# Reshaping a nanobody against a Novosphingobium response regulator

A tryptophan on a β-strand was the landmark of this site, forming an aromatic patch with a nearby histidine and phenylalanine. Beyond them, a loop with two prolines led to an arginine on a helix. The target was a Novosphingobium response regulator with a CheY-like receiver domain and a winged-helix DNA-binding domain, although the sequence used may represent just one domain.

Target sequence: MTATCPHCSKDISEDAAIERGPWWLHPAGAFLHGDPQPISRQQARVLYAVARANGEPITHHDIPGCGEGTLAHHLRMIRKALGERYPVSTLRGRGFVWAPC

Starting nanobody: EVQLQASGGGLVQPGGSLRLSCAASGITDGFDFMSWYRQAPGKQREVVATIAEDGSTNYQDSVEGRFTISRDMAKNTVYLQMNSLKPEDTAVYFCNAFFNSYGFRHYWGQGTQVTVSS

Modelled complex:
Amino acid sequence: MTATCPHCSKDISEDAAIERGPWWLHPAGAFLHGDPQPISRQQARVLYAVARANGEPITHHDIPGCGEGTLAHHLRMIRKALGERYPVSTLRGRGFVWAPC
Amino acid sequence: EVQLQASGGGLVQPGGSLRLSCAASGITDGFDFMSWYRQAPGKQREVVATIAEDGSTNYQDSVEGRFTISRDMAKNTVYLQMNSLKPEDTAVYFCNAFFNSYGFRHYWGQGTQVTVSS
Repeated sequence: MTATCPHCSKDISEDAAIERGPWWLHPAGAFLHGDPQPISRQQARVLYAVARANGEPITHHDIPGCGEGTLAHHLRMIRKALGERYPVSTLRGRGFVWAPC
Repeated sequence: EVQLQASGGGLVQPGGSLRLSCAASGITDGFDFMSWYRQAPGKQREVVATIAEDGSTNYQDSVEGRFTISRDMAKNTVYLQMNSLKPEDTAVYFCNAFFNSYGFRHYWGQGTQVTVSS
């Protein structure tokens, strides 16, 4: 993908994968230092959405087809799977943000 | 049943090149990711390169710029082009297919030996 918009300097054809420090995030899976993390595709989609927001908090309104209780459940399961590697923080009253420790 | 066939290993001098191939069979809907791992004697298996079904790639820092992972979607085959090989690249190389759609599922191929020495 090499087309570049002159107004935003961003590729017009969006690359799905993104990097956030040692993380490589894709809607189908997440990788830390190149190692695939043991989370489901649905959990990877959620984590990707948080990472994609580039430091802005997200809520369930930002994830199509995801209710408030469903988002919290997915994040609890991601935390259980990742333990100390878990890269999301809760900002009370605002949502969830990419904030690796 | 998913089966992976890795090939292309061998003996090469430092600075040389090799191309590994990993053919996947038994896959009806494609994989989410395919990866090359390597394991040197006495060391833990480590990921070298990964390619997603959409073509996105990721590399271990020590091989970036020297190794290239690519795929042939029609053949469900993934390649690892290894250039500027160093003795530190000596290892058994394994290919892996990762399906995340129905849980965290990995399939592994047999290893192929790569030896870099003068």

All structures were predictions, and every outcome was computed from the modelled interface rather than measured. Numbering runs sequentially along each chain, without an antibody scheme.

At the start, the binder's Phe33 in CDR1 lay against target Trp24, His26, Ala28, Gly29 and Phe31, while its neighbour Asp32 formed a salt bridge with target Arg41. CDR2 flanked the aromatic patch, with Asp54 hydrogen-bonded to target His26. CDR3 followed the target from Pro36 to Arg41. Each variant was made from the incumbent, the best design so far, and compared with it.

## 1. N58Y

The CDR2 replacement N58Y ranked better and was carried forward. Asn58 had rested against target Trp24; tyrosine kept that contact and also reached target Gly34, while binder Thr50 gained contact with Trp24. The larger ring probably covered this edge of the aromatic patch more fully.

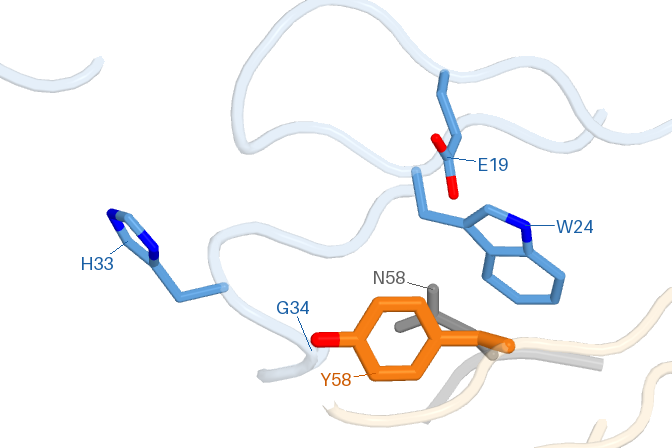
N58Y beside target Trp24 and Gly34, with the old side chain gray, the new one orange and target residues blue. Dashes in these pictures mark polar contacts in a single prediction; the text counts only contacts that most of the models share.

## 2. D32W, S56Y and H106W

Together, D32W, S56Y and H106W ranked far worse. In the incumbent, Asp32 paired with target Arg41, Ser56 touched target Trp24, and His106 in CDR3 met target Pro36. The variant could not be placed reliably, so its contacts were unknown. Either the lost charge or the added bulk could have been responsible.

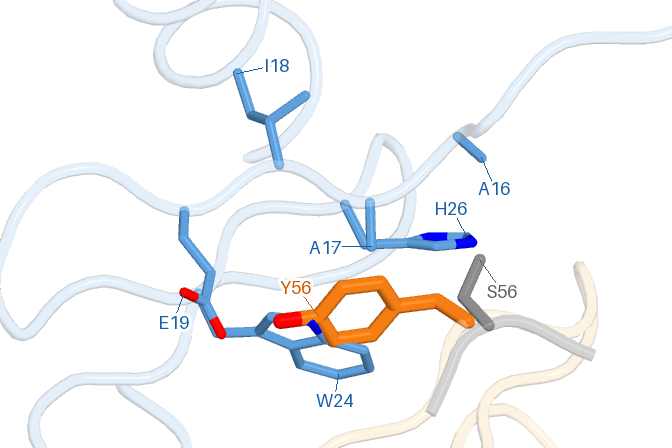
S56Y laid onto the earlier design's pose, near target Ala17, Trp24 and His26.

## 3. D32G, A52L and F98M

The combination of D32G, A52L and F98M was predicted to be severely damaging, and no dependable complex emerged. Glycine removed the carboxylate facing target Arg41, leucine enlarged a small CDR2 residue against target His26, and methionine replaced the CDR3 ring touching target Phe31 and Pro36. Their effects could not be separated.

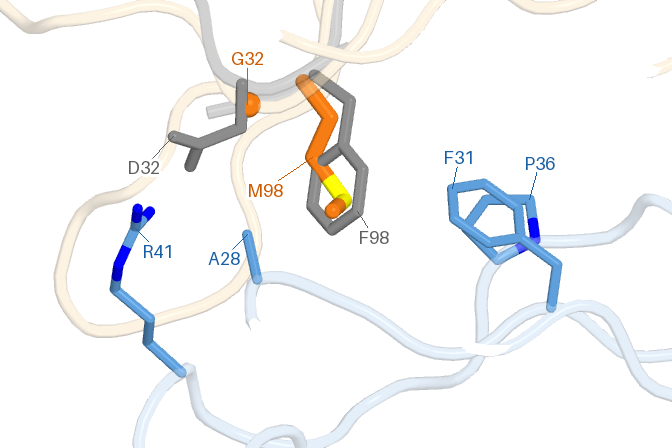
F98M and D32G superimposed on the earlier pose, with target Ala28, Phe31, Pro36 and Arg41.

## 4. F33T, D54S and S56L

With F33T, D54S and S56L, the nanobody was far less likely to bind, by the model. Its position became uncertain, leaving only the old contacts to reason from. Threonine could hardly span the surface that binder Phe33 had covered, serine might have missed Asp54's hydrogen bond to target His26, and leucine added bulk beside target Trp24.

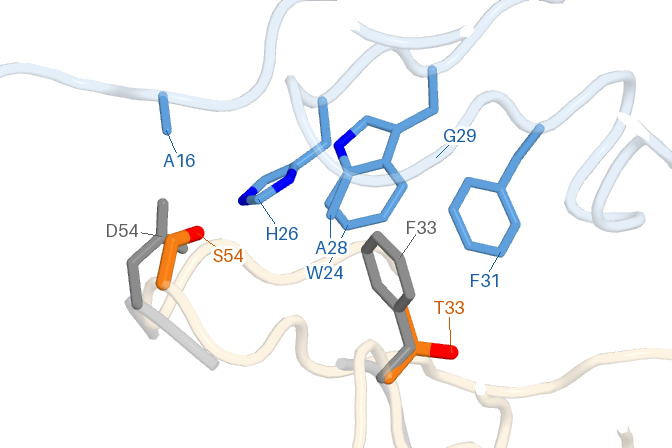
F33T and D54S laid onto the earlier pose, facing target Trp24, His26 and Phe31.

## 5. F33Y, S56A and T57S

The variant carrying F33Y, S56A and T57S ranked worse. Tyr33 kept the phenylalanine's contacts and added hydrogen bonds to target His26 and the Gly29 backbone. However, Ala56 only grazed target Trp24, as position 57 did before and after. Binder Asp32 also lost its packing against target Ala28, and binder Asn100 against target Arg41. These losses may have outweighed the new bonds, which must themselves repay the cost of taking polar groups out of water.

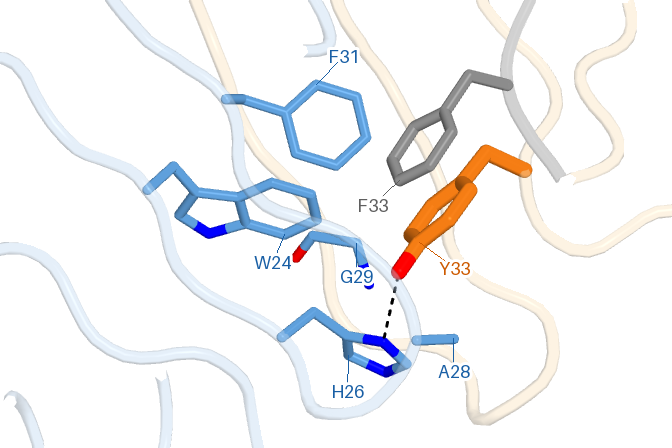
F33Y among target Trp24, His26, Ala28, Gly29 and Phe31.

## 6. F33L, S56V and N100S

F33L, S56V and N100S together ranked far worse, with no trustworthy binding geometry. Asn100 in CDR3 had hydrogen-bonded to the target backbone at Ala28 and Ile39, a reach that serine might have lacked. The variant also gave up the flat ring at position 33 and put a branched residue by target Trp24, so the cause remained open.

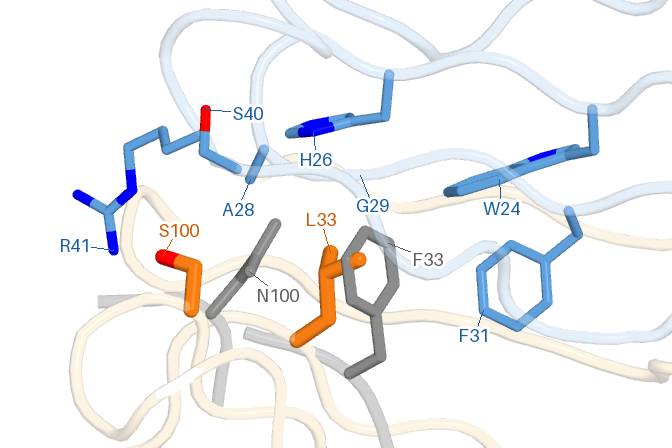
F33L and N100S with target Trp24, His26, Phe31, Ser40 and Arg41.

## 7. F98L, S101G and Y102D

The CDR3 replacements F98L, S101G and Y102D were predicted to be advantageous, and all joined Tyr58 in the incumbent. Leu98 preserved the contacts with target Phe31 and Pro36. Where Ser101 had only brushed target Arg41, Gly101 made a backbone-to-backbone hydrogen bond with it. Asp102 lightly touched target Ser40, whereas Tyr102 had lacked a steady partner.

Backbone hydrogen bonds also appeared from binder Thr57 to target Trp24 and from binder Asn100 to target Arg41. Glycine's conformational freedom may have let the loop settle closer, though no replacement was tested alone.

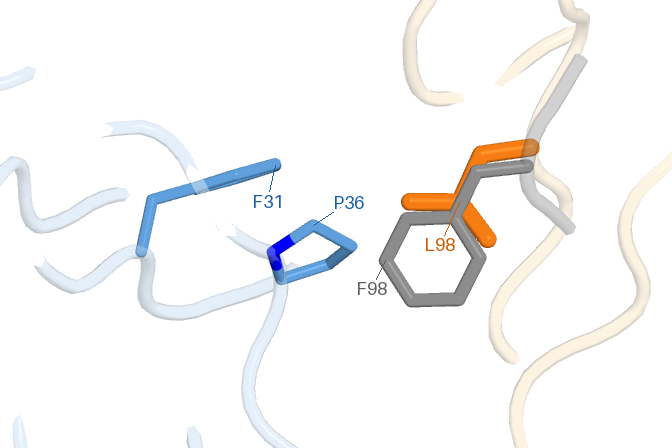
F98L next to target Phe31 and Pro36.

## 8. N100V

On its own, N100V ranked worse. Valine retained the backbone hydrogen bond to target Arg41 and lay against that residue, but had no amide to bond with the target backbone at Ala28 and Ile39. Elsewhere, binder Ser56 lost its hydrogen bond and packing with target Ala17, and binder Leu98 came away from target Phe31. Removing the polar link apparently loosened this version of the interface.

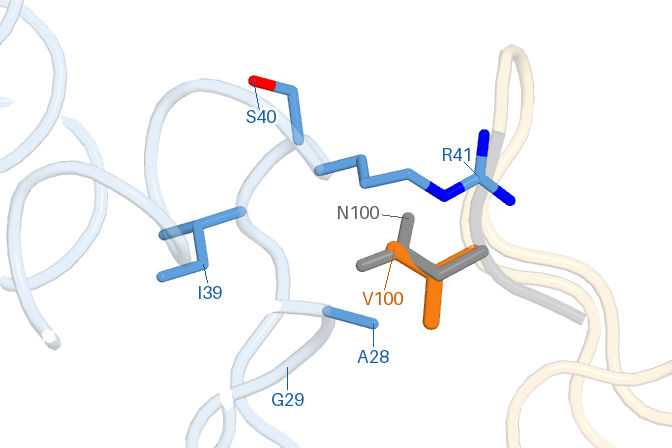
N100V near target Ala28, Ile39, Ser40 and Arg41.

## 9. F31I, N100V and F104I

Combining F31I, N100V and F104I gave a variant that ranked better and became the incumbent. Val100 made the same exchange of contacts as before. The binder's position 31, in CDR1, had no steady target contact with either side chain. Ile104 in CDR3 held target Pro36 and Pro38 but gave up Gln37, and binder Asp32 and Ser56 lost their packing on target Ala28 and Ala17, respectively.

The contacts did not explain the gain. Since N100V alone had ranked worse, one or both isoleucines presumably made the difference, perhaps through loop shape.

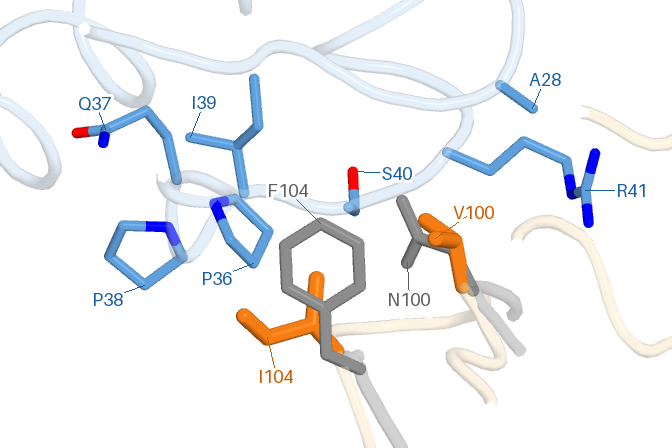
N100V and F104I alongside target Pro36, Gln37, Pro38 and Arg41.

## 10. D32Q, F33Y and D102G

The model judged the variant with D32Q, F33Y and D102G far less likely to bind, and found no convincing placement for it. Glutamine neutralized the salt-bridge partner of target Arg41, tyrosine brought a hydroxyl to the aromatic patch, and glycine removed another carboxylate near target Ser40. Losing negative charge around the arginine was one plausible cause.

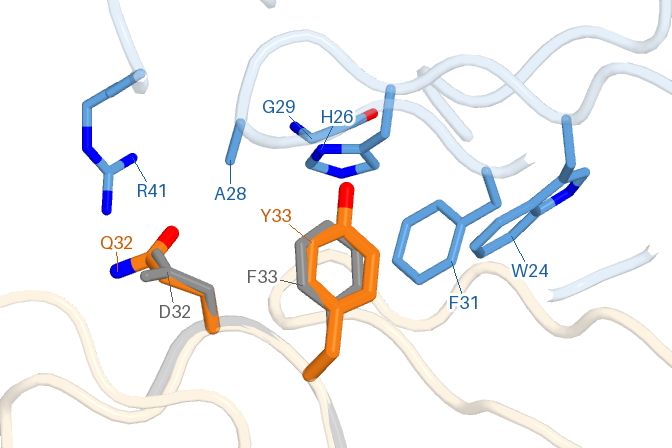
F33Y and D32Q overlaid on the earlier pose, with target Trp24, His26, Phe31 and Arg41.

## 11. G55N

G55N was predicted to be tolerated, ranking about level with the incumbent, and was not retained. Neither glycine nor asparagine at this CDR2 position made steady contact with the target, which probably explained the indifference.

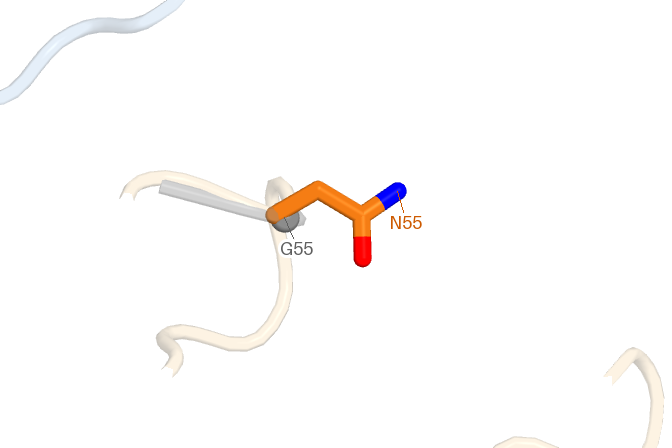
G55N, with no target residue close enough to be drawn.

## 12. D32T, Y58I and V100E

The set D32T, Y58I and V100E ranked far worse. Thr32 and Glu100 scarcely reached target Arg41, so the new carboxylate did not replace the lost salt bridge, and the backbone bonds from binder positions 100 and 101 disappeared. Ile58 still met target Trp24 but lost the packing and hydrogen bond that Tyr58 had made with the target's Gly34 backbone. Binder Thr50 and Leu98 also parted from target Trp24 and Phe31, respectively. Both ends of the interface had thinned.

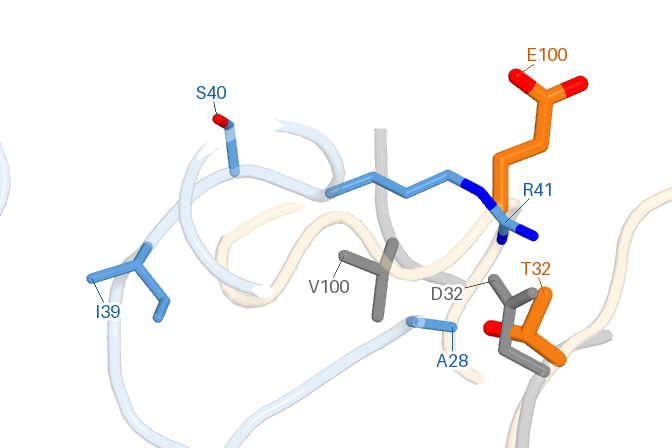
V100E and D32T near target Ala28, Ile39, Ser40 and Arg41.

## 13. Y58F, V100R and G101L

Introducing Y58F, V100R and G101L was predicted to be highly damaging. Phe58 still touched target Trp24 and Gly34, but lacked the hydroxyl to bond with the latter. Arg100 gained hydrogen bonds to the target backbone at Ala28 and Ile39 and stayed against target Arg41, yet neither it nor Leu101 kept a backbone bond to that arginine. The lost bonds, and like charges side by side, could each have contributed.

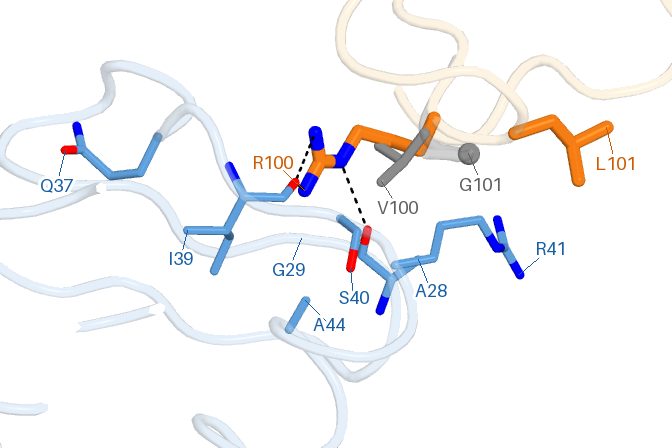
V100R and G101L beside target Ala28, Ile39, Ser40 and Arg41.

## 14. S56D

The single replacement S56D ranked far worse. Ser56 had sat against target Trp24; aspartate instead hydrogen-bonded to the backbone of target Ala17. The nanobody shifted, and its Thr50 lost contact with Trp24 too. A strongly hydrated carboxylate was probably a poor neighbour for the indole ring.

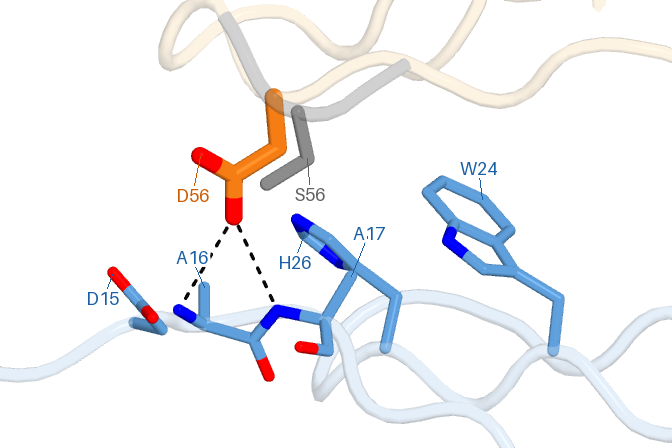
S56D among target Asp15, Ala16, Ala17, Trp24 and His26.

## 15. F33Y, D54S and V100K

By the model, F33Y, D54S and V100K made binding much less likely, and no reliable arrangement was found. The first two replacements altered residues touching target His26, including its hydrogen-bond partner Asp54. Lysine put a positive charge where valine had leaned on target Arg41. Any of these could have unsettled the complex.

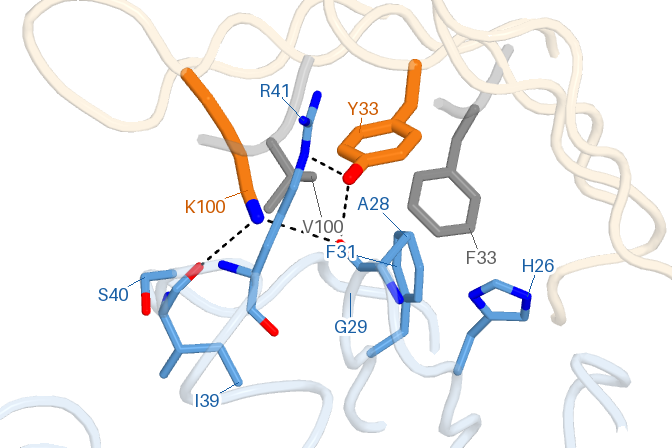
F33Y and V100K with target His26, Phe31, Ile39 and Arg41.

## 16. V100F, G101F and G103K

A CDR3 bearing V100F, G101F and G103K ranked far worse. Phe100 kept valine's interactions with target Arg41 and reached Gly29 and Pro36 as well, while binder Asp32 regained target Ala28. But Phe101 lost glycine's backbone bond to Arg41, and Lys103 found no steady partner where glycine had skimmed target Ile39 and Ser40. Replacing both glycines may have cost the loop a conformation worth more than the extra packing.

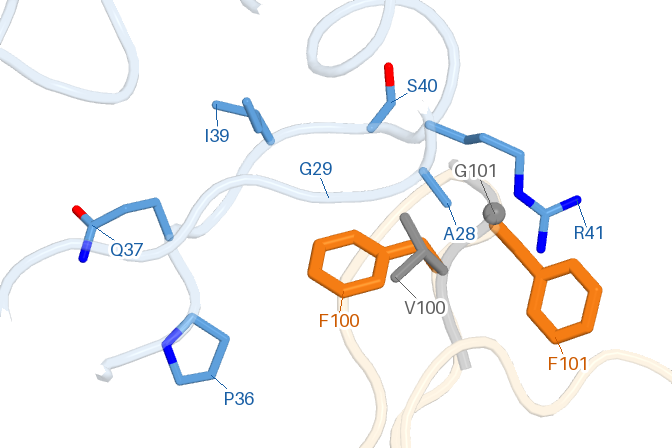
V100F and G101F near target Gly29, Pro36, Ser40 and Arg41.

## 17. I104L

I104L left the ranking essentially unchanged, so the incumbent kept isoleucine. Leucine covered the same target prolines, Pro36 and Pro38, and binder Asp32 recovered its contact with target Ala28. The nonpolar proline rings seemed to accept either branching pattern.

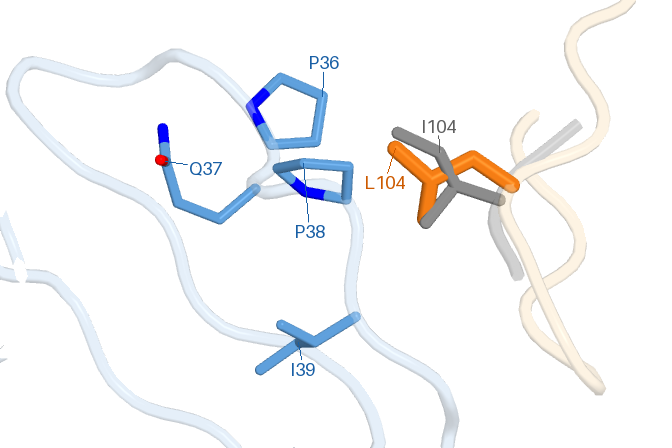
I104L beside target Pro36, Gln37, Pro38 and Ile39.

## 18. D32W, Y58V and G103Y

The variant with D32W, Y58V and G103Y ranked far worse. Neither Trp32 nor Tyr103 engaged the target steadily, and the salt bridge to target Arg41 was gone. Val58 kept target Trp24 but lost Gly34. Binder Phe33 and Thr50 also left Trp24, and Leu98 left target Phe31. New contacts from binder Ile31 to target Arg41 and framework Val47 to target Asp35 apparently could not compensate.

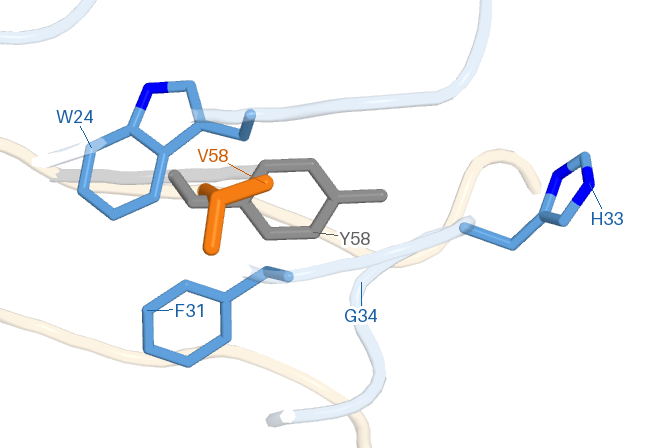
Y58V with target Trp24, Phe31, His33 and Gly34.

## The final design and what this target wants

The best design overall was variant 9, which ranked far better than the start and had a confidently predicted interface. It carried F31I, N58Y, F98L, N100V, S101G, Y102D and F104I.

Final sequence: EVQLQASGGGLVQPGGSLRLSCAASGITDGIDFMSWYRQAPGKQREVVATIAEDGSTYYQDSVEGRFTISRDMAKNTVYLQMNSLKPEDTAVYFCNALFVGDGIRHYWGQGTQVTVSS

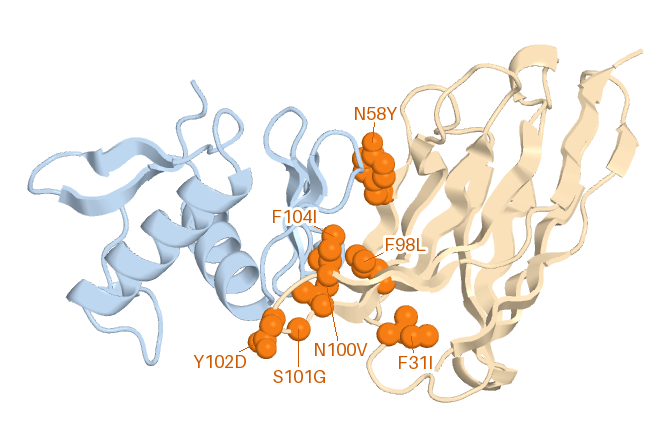
The whole final complex, with the target pale blue, the binder pale orange and side chains that differ from the start as orange spheres.

Over the target's Trp24, His26 and Phe31, the predictions favored aromatic rings supported by small side chains. Binder Phe33 spanned the patch, with Thr50, Ala52 and Ser56 around it and Asp54 bonded to target His26. Tyr58, the only improvement traced to a single replacement, bridged target Trp24 and Gly34, which framework Val47 also touched.

At target Arg41, the predictions favored an acidic Asp32 and close backbone contact from Val100 and a flexible Gly101, although valine advanced only alongside F31I and F104I. Medium-sized hydrophobic residues suited the rest: Leu98 against target Phe31 and Pro36, and isoleucine or leucine at 104 against the two prolines.

The clearest thing to avoid was aspartate at binder position 56. Every variant that replaced Asp32, Phe33, Asp54 or Tyr58, put a charge at 100, or enlarged Gly101 also ranked worse, though always with other replacements present. Added bulk and new hydrogen bonds did not by themselves raise the ranking; the predictions favored keeping both the aromatic patch and the arginine engaged.